# Designing a minibinder against RidA

The target is the enamine deaminase RidA from Bacilli, a member of the YjgF/YER057c/UK114 family.

Target sequence: MAIYQNSIIVNRPLLLISGQTPQIEESIPDLIEDQLDIVIAKIDAILTENNAEISNIAKMNIYITDREYLYAVRSKLSNYLKDTKPAMTLVVVSSLIDPLFKVEMDAAVSL

Starting binder sequence: ELFEEIDAEEFRSFSSVGRIIVVYLARTVRKRFPGKSPEERRRILQKMIGRMKEMEERDKAERSQ

Here is the predicted structure of the unmutated complex.
Amino acid sequence: MAIYQNSIIVNRPLLLISGQTPQIEESIPDLIEDQLDIVIAKIDAILTENNAEISNIAKMNIYITDREYLYAVRSKLSNYLKDTKPAMTLVVVSSLIDPLFKVEMDAAVSL
Amino acid sequence: ELFEEIDAEEFRSFSSVGRIIVVYLARTVRKRFPGKSPEERRRILQKMIGRMKEMEERDKAERSQ
Repeated sequence: MAIYQNSIIVNRPLLLISGQTPQIEESIPDLIEDQLDIVIAKIDAILTENNAEISNIAKMNIYITDREYLYAVRSKLSNYLKDTKPAMTLVVVSSLIDPLFKVEMDAAVSL
Repeated sequence: ELFEEIDAEEFRSFSSVGRIIVVYLARTVRKRFPGKSPEERRRILQKMIGRMKEMEERDKAERSQ
């Protein structure tokens, strides 16, 4: 089941969300699922700070370090996004800025 | 230290990572909404926590299949 659509026209102000890492303070959990929970919680908090809803997410970029994380990413995003289908880029990169990071995400939100 | 915006029984119900996230969210709400009353900050925090719980329930349902 697709969790994205090919394109979205935005004619409202954009909230651009910087890359959200899977770290809180000194904590970087080992499991991909736990890292995803942190990243998603950080993005969700930024939505709430700006009086935005999940349905306003227009684009997400997802960076993972191993193809084995694809299922976990798709599962977590499907549960978070529900019926919302943003434009999406999901890529496997050789490394993130900390070698313990398995996932990072950024987003653009139509206000 | 447990923030006054967090219910102690609810906090204990979270996983280890869930508790780390909840503390992060409480700190974020205090930092970003300093002019709001404690009641308003609690409402904002509970909105964030509610979405977290909803995701956990859906994840559990998927794993049961």

All structures and binding effects here are computed rather than measured, so they may be mistaken.

## Helix 2 and the loop that follows

Problem: In round 1, with the starting binder as the working design, what does I21K do on helix 2?

Solution: The calculation strongly disfavors it. Binder I21 packs against target D37 and I38, whereas the lysine variant has no reliable docked position. Despite the nearby aspartate, a charged side chain probably suits this packing site poorly.

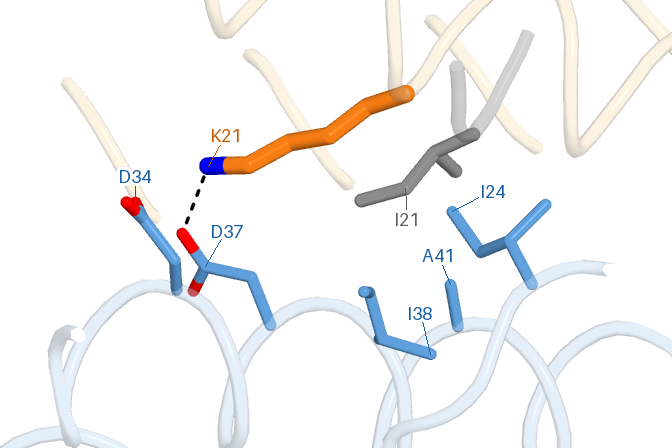
I21K near target D37 and I38, with the old side chain gray, the new one orange and target residues blue. Dashes in these pictures mark polar contacts in a single prediction; the discussion ignores those that don't recur across predictions.

Problem: How does I20T, one position earlier, fare in round 2?

Solution: Predicted binding is essentially unchanged, and the edit is not kept. Threonine rests against target I24 just as isoleucine does, suggesting that a smaller, more polar side chain can serve here.

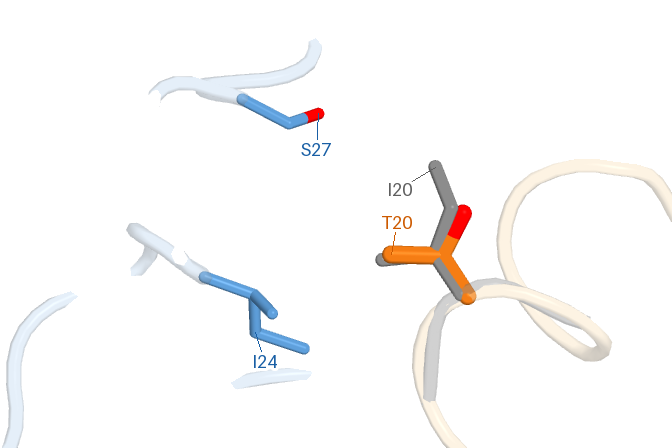
I20T with target I24 and S27.

Problem: Round 3 combines I20L/R32K/G50N. How does the interface respond?

Solution: The modelled interface improves, and this becomes the working design. Binder L20 keeps the contact with target I24 and also reaches S27. Binder K32 packs on target E49 without the arginine's salt bridge, while position 50, on helix 3, has no lasting target contact before or after. The bridge from binder E54 to target K82 also disappears. Broader packing at position 20 might help, but no single edit can claim the gain.

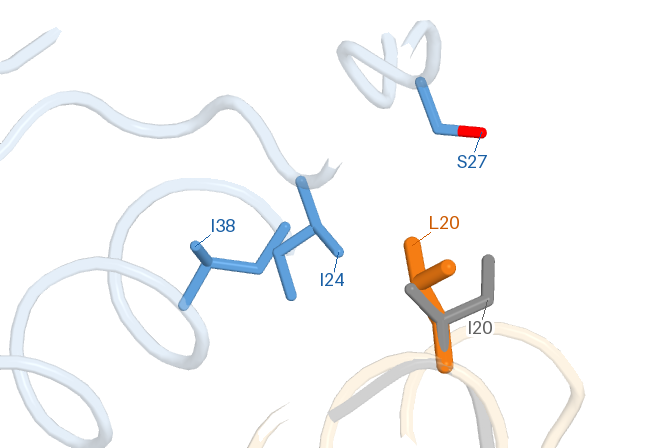
I20L with target I24, S27 and I38.

Problem: What comes of F33W, in the binder's loop, in round 4?

Solution: The calculation has no real preference, so F33 stays. The larger ring extends its packing from target E49 to T48 as well. Binder I21 also meets target A41, and binder K32 forms a salt bridge with target E49. Extra contacts evidently need not mean better predicted binding.

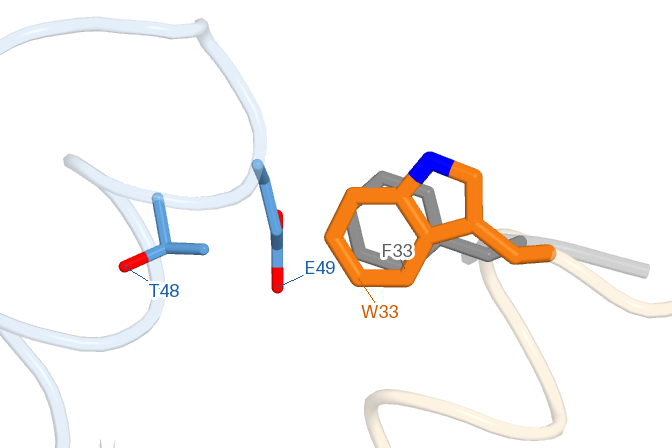
F33W with target T48 and E49.

Problem: Does V17I/Y24L/F33L change the picture in round 5?

Solution: By the model, this variant is less likely to bind, and it is dropped. Binder I17 adds target P29 and I38 to the valine's contact with D34. Binder L24 still packs on target I24 and K42, but binder L33 only grazes target T48 and E49. Replacing aromatic rings with leucines may cost useful surface, though the edits are not tested separately.

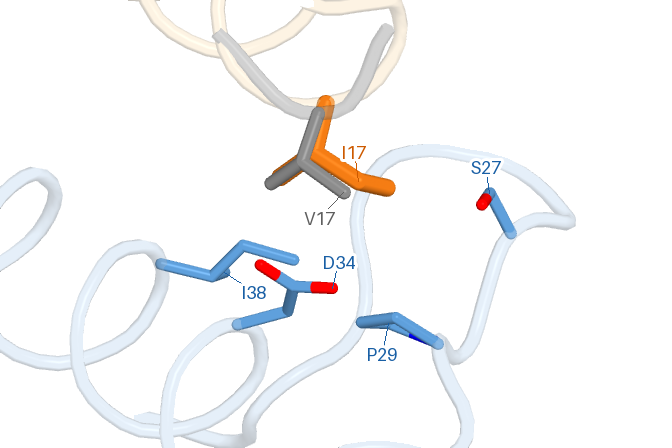
V17I with target S27, P29, D34 and I38.

## Helix 3's charged face and its helix 2 neighbors

Problem: Round 6 brings I44Q/R58E/D59R to helix 3. What follows?

Solution: The modelled interface deteriorates, and the working design stands. Binder R58 packs on target N79 and K82 and hydrogen-bonds to the N79 backbone; glutamate trades all that for a salt bridge with K82. Binder D59 has a salt bridge to target K76 and a hydrogen bond to N79, whereas arginine loses both and puts a positive charge beside K76. Binder position 44 only brushes target T48 either way. The swap may simply move the charge repulsion while giving up hydrogen bonds.

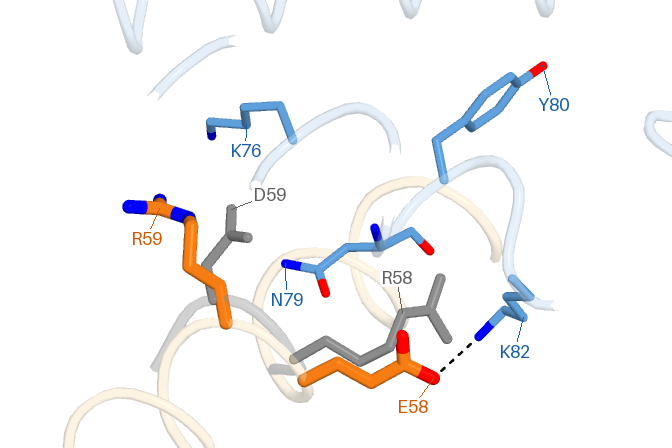
R58E and D59R with target K76, N79, Y80 and K82.

Problem: What is the effect of Y24I/K47H/D59Y in round 7?

Solution: The set is predicted to diminish binding and is left behind. Isoleucine at binder position 24 keeps target I24 but loses K42, and binder H47 gives up a faint contact with target E53. Binder Y59 hydrogen-bonds to target E33 and packs on E33, S75 and K76, without the aspartate's salt bridge. Binder F33 also loses its packing on target E49. Any of these changes could contribute.

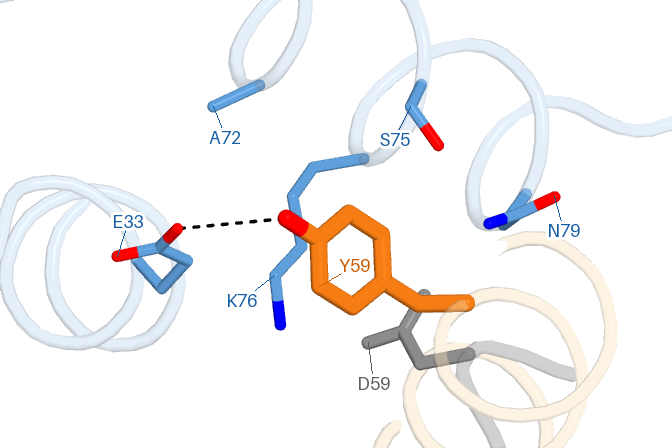
D59Y with target E33, A72, S75, K76 and N79.

Problem: Where does L20M/F33Y/R51Q leave the design in round 8?

Solution: Predicted binding holds about level, and none of the edits is adopted. Binder M20 keeps leucine's contacts, while Y33 only skims target T48 and E49. Binder Q51 packs on target D44 and Y80 but lacks arginine's salt bridge to D44 and hydrogen bond to T48. Those polar links seem dispensable, at least in this combination.

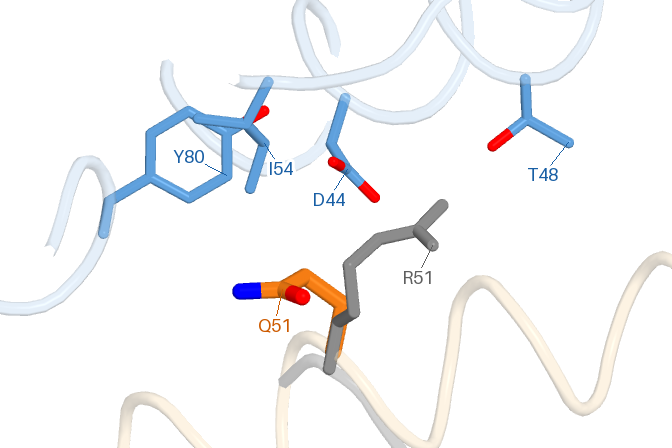
R51Q with target D44, T48, I54 and Y80.

Problem: How does the model judge I21M/K32L/R58K in round 9?

Solution: It finds the variant far less likely to bind, so the edits are discarded. Binder M21 still packs on target D37 and I38, and binder L32 on target E49. Binder K58 loses the arginine's hold on target N79 and K82, and binder E56 comes near the like-charged target D37. Flexible methionine may fill the site less well than branched isoleucine, but the contacts do not single out a cause.

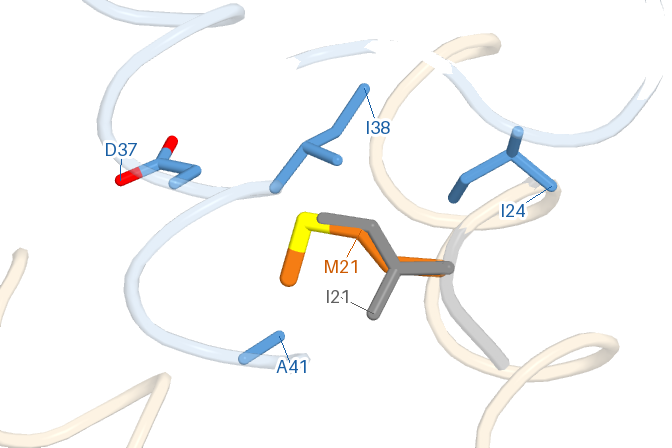
I21M with target I24, D37, I38 and A41.

## Around target S27, A41 and A45

Problem: Round 10 puts a polar side chain on helix 2 with L20Q. Does it matter?

Solution: The calculation registers little difference, and L20 remains. Glutamine exchanges packing on target I24 and S27 for a hydrogen bond to S27. Along with the threonine and methionine variants, this suggests a position that accepts varied chemistry.

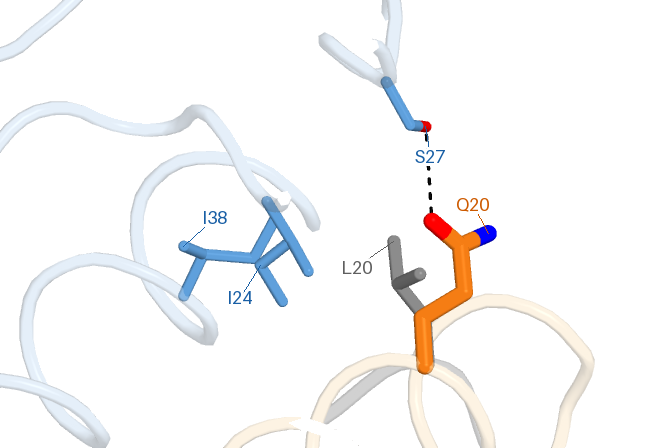
L20Q with target I24, S27 and I38.

Problem: What happens in round 11, when T28V replaces a hydroxyl with a methyl group?

Solution: The edit is predicted to boost binding and joins the working design. Threonine makes only glancing contact with target E49, whereas valine packs on both A45 and E49. Elsewhere, binder F33 gains target T48, and binder M52 gains target A41 and D44. The two side chains are nearly the same size, so the likely reason is that a nonpolar surface better suits the alanine's methyl group and the glutamate's carbon chain.

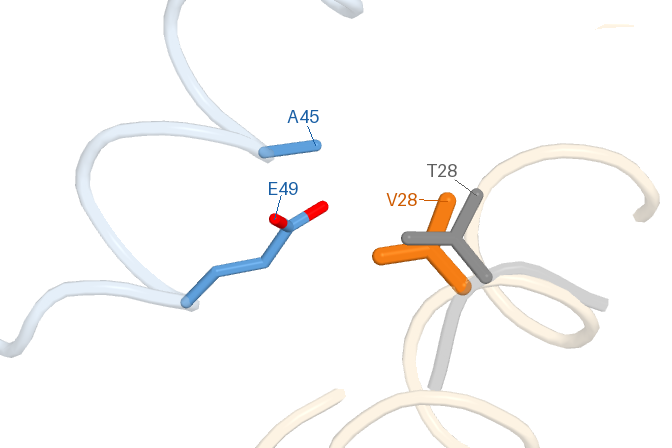
T28V with target A45 and E49.

Problem: What does Q46R, on helix 3, do in round 12?

Solution: The calculation disfavors it, and Q46 is retained. Neither side chain contacts the target consistently. Binder M52 loses its packing on target A41, D44 and Y80, while binder V17, L20 and I21 gain contacts. The effect may be indirect, and the contacts do not clearly explain it.

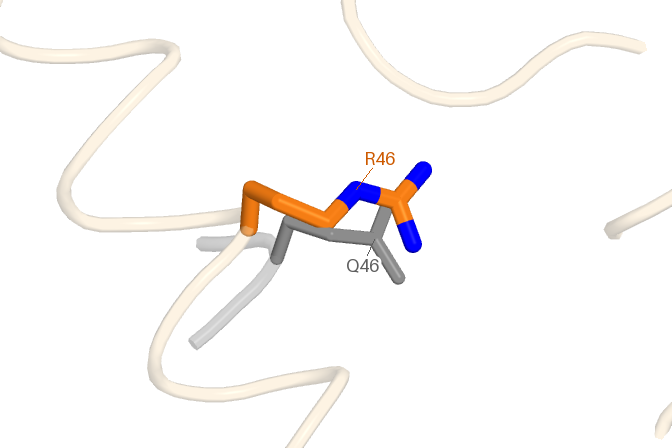
Q46R, with no target residue close enough to be drawn.

Problem: How does the larger side chain of L25Y fare in round 13?

Solution: The modelled interface is neither better nor worse to any real degree, so L25 stays. Tyrosine packs on target A41 and A45, which leucine scarcely reaches, but binder M52 again loses target A41, D44 and Y80. One patch of packing may be compensating for another. Losing these M52 contacts therefore does not always carry a predicted cost.

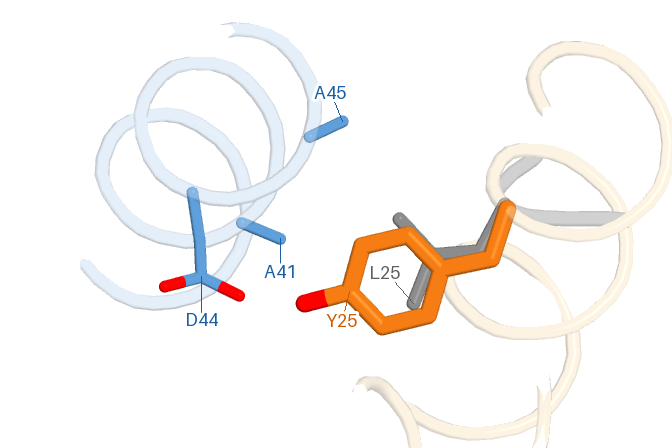
L25Y with target A41, D44 and A45.

## The patches at target N79 and I38

Problem: Round 14 shortens an acidic side chain on helix 3 with E62D. What is the result?

Solution: Predicted binding hardly moves, and the edit is not taken forward. Binder E62 hydrogen-bonds to target S75 and N79, while aspartate reaches only N79. The bond to S75 appears to add little.

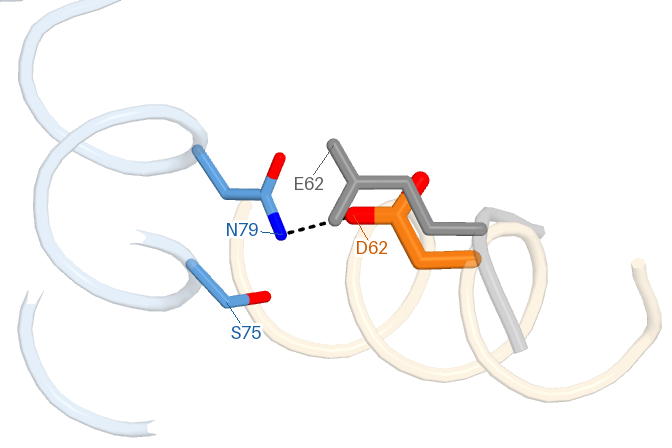
E62D with target S75 and N79.

Problem: In round 15, does swapping isomers with I21L make a difference?

Solution: Yes, it is predicted to diminish binding, and I21 stays. Leucine packs on target I24 and A41 in place of D37 and I38. Binder R63 gains a salt bridge to target E33, which is not enough to compensate. Since both isomers are hydrophobic and equal in size, the position of the branch probably matters. That reading also fits the lysine and methionine variants, whose side chains are unbranched.

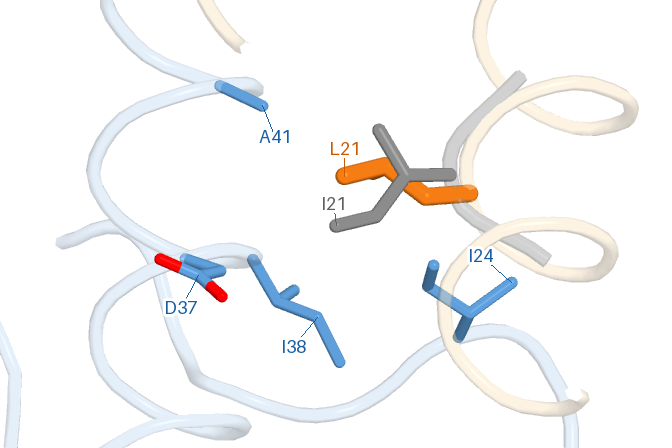
I21L with target I24, D37, I38 and A41.

Problem: What does round 16 show when D59H is made alone?

Solution: The variant is about as likely to bind, by the model, and D59 is kept. In the current working design, the aspartate hydrogen-bonds to target S75. Histidine preserves that bond and packs on target K76, while binder R58 loses its contacts with target K82 and the N79 backbone. A negative charge at position 59 does not seem necessary.

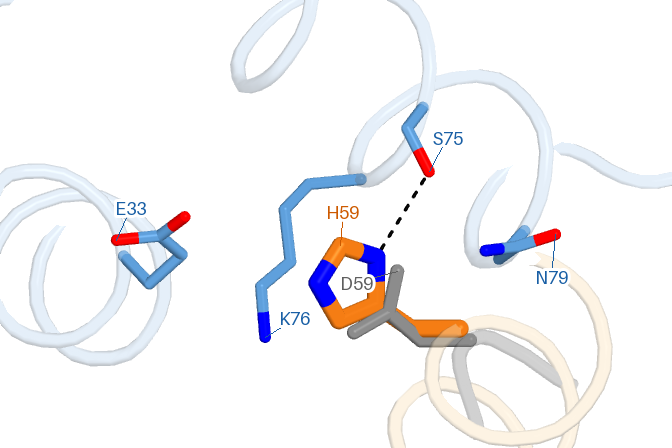
D59H with target E33, S75, K76 and N79.

Problem: Round 17 tests R58K by itself. How does it compare?

Solution: The calculation is indifferent, and the working design is unchanged. Lysine still packs on target N79 but loses the backbone hydrogen bond and the contact with K82. Binder E62 also loses its bond to target N79. This suggests that the large drop in round 9 owes more to I21M or K32L, although the working design has since gained V28.

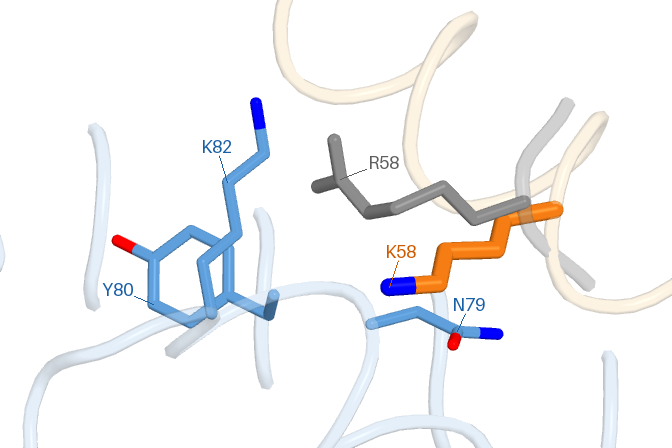
R58K with target N79, Y80 and K82.

Problem: What does V28T/F33M/M55L do in round 18?

Solution: The modelled interface deteriorates, and the edits are set aside. Binder T28 loses target A45 and only brushes E49, while binder M33 keeps target E49 but loses T48. Binder L55 retains only target Y80 from methionine's contacts with I40, N79 and Y80. V28T undoes the edit favored in round 11, so it probably contributes, but the other edits may cost something too.

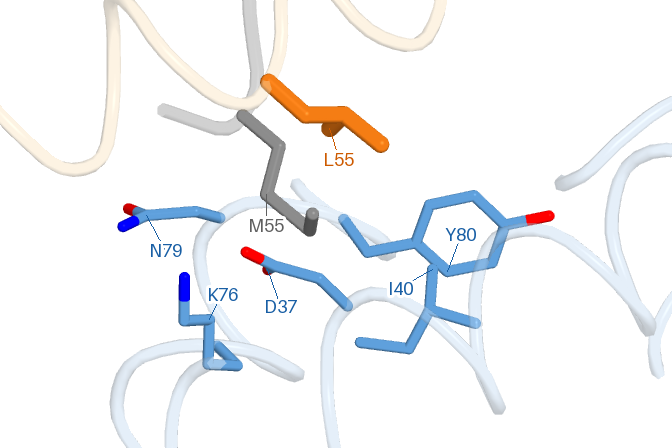
M55L with target D37, I40, K76, N79 and Y80.

## What RidA wants from a binder

The best design overall comes from round 11 and carries I20L/T28V/R32K/G50N. The calculation strongly favors it over the starting binder and models its interface with confidence.

Final binder sequence: ELFEEIDAEEFRSFSSVGRLIVVYLARVVRKKFPGKSPEERRRILQKMINRMKEMEERDKAERSQ

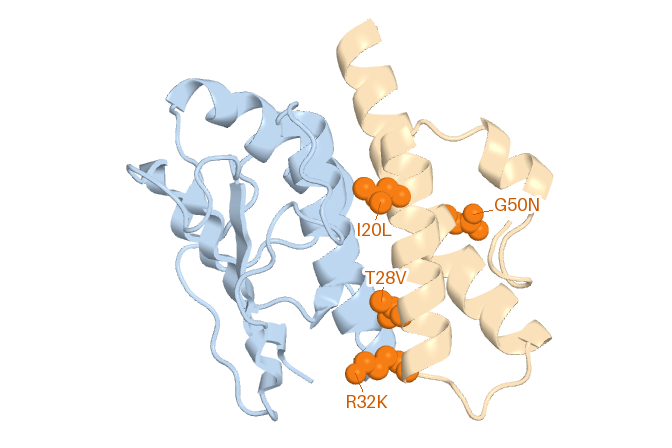
The final complex, with the target pale blue, the binder pale orange and side chains that differ from the start as orange spheres.

The predictions favor well-fitted nonpolar side chains along the target helix that runs through D37, I38, A41, A45 and E49. The clearest preferences are isoleucine at binder position 21, against target D37 and I38, and valine at binder position 28, against target A45 and E49.

Around them, binder Y24 packs on target I24 and K42, and binder F33 on target T48 and E49. Aromatic rings look like the safer choice at both, though the alternatives without rings appear only in combined edits. On helix 3, binder M48, M52 and M55 supply further packing against target A45, I40 and Y80, but none is tested alone.

The surrounding positions are more forgiving. Binder position 20 accepts polar or nonpolar side chains. Near target S75 and N79, the model tolerates arginine or lysine at binder position 58, aspartate or histidine at 59, and either acidic residue at 62.

The predictions argue against lysine or even leucine at binder position 21, threonine at 28 and arginine at 46, and they discourage the combined edit that reverses the charges at 58 and 59. Added contacts alone are a poor guide here, and the shape and polarity of a few packing side chains appear to matter more.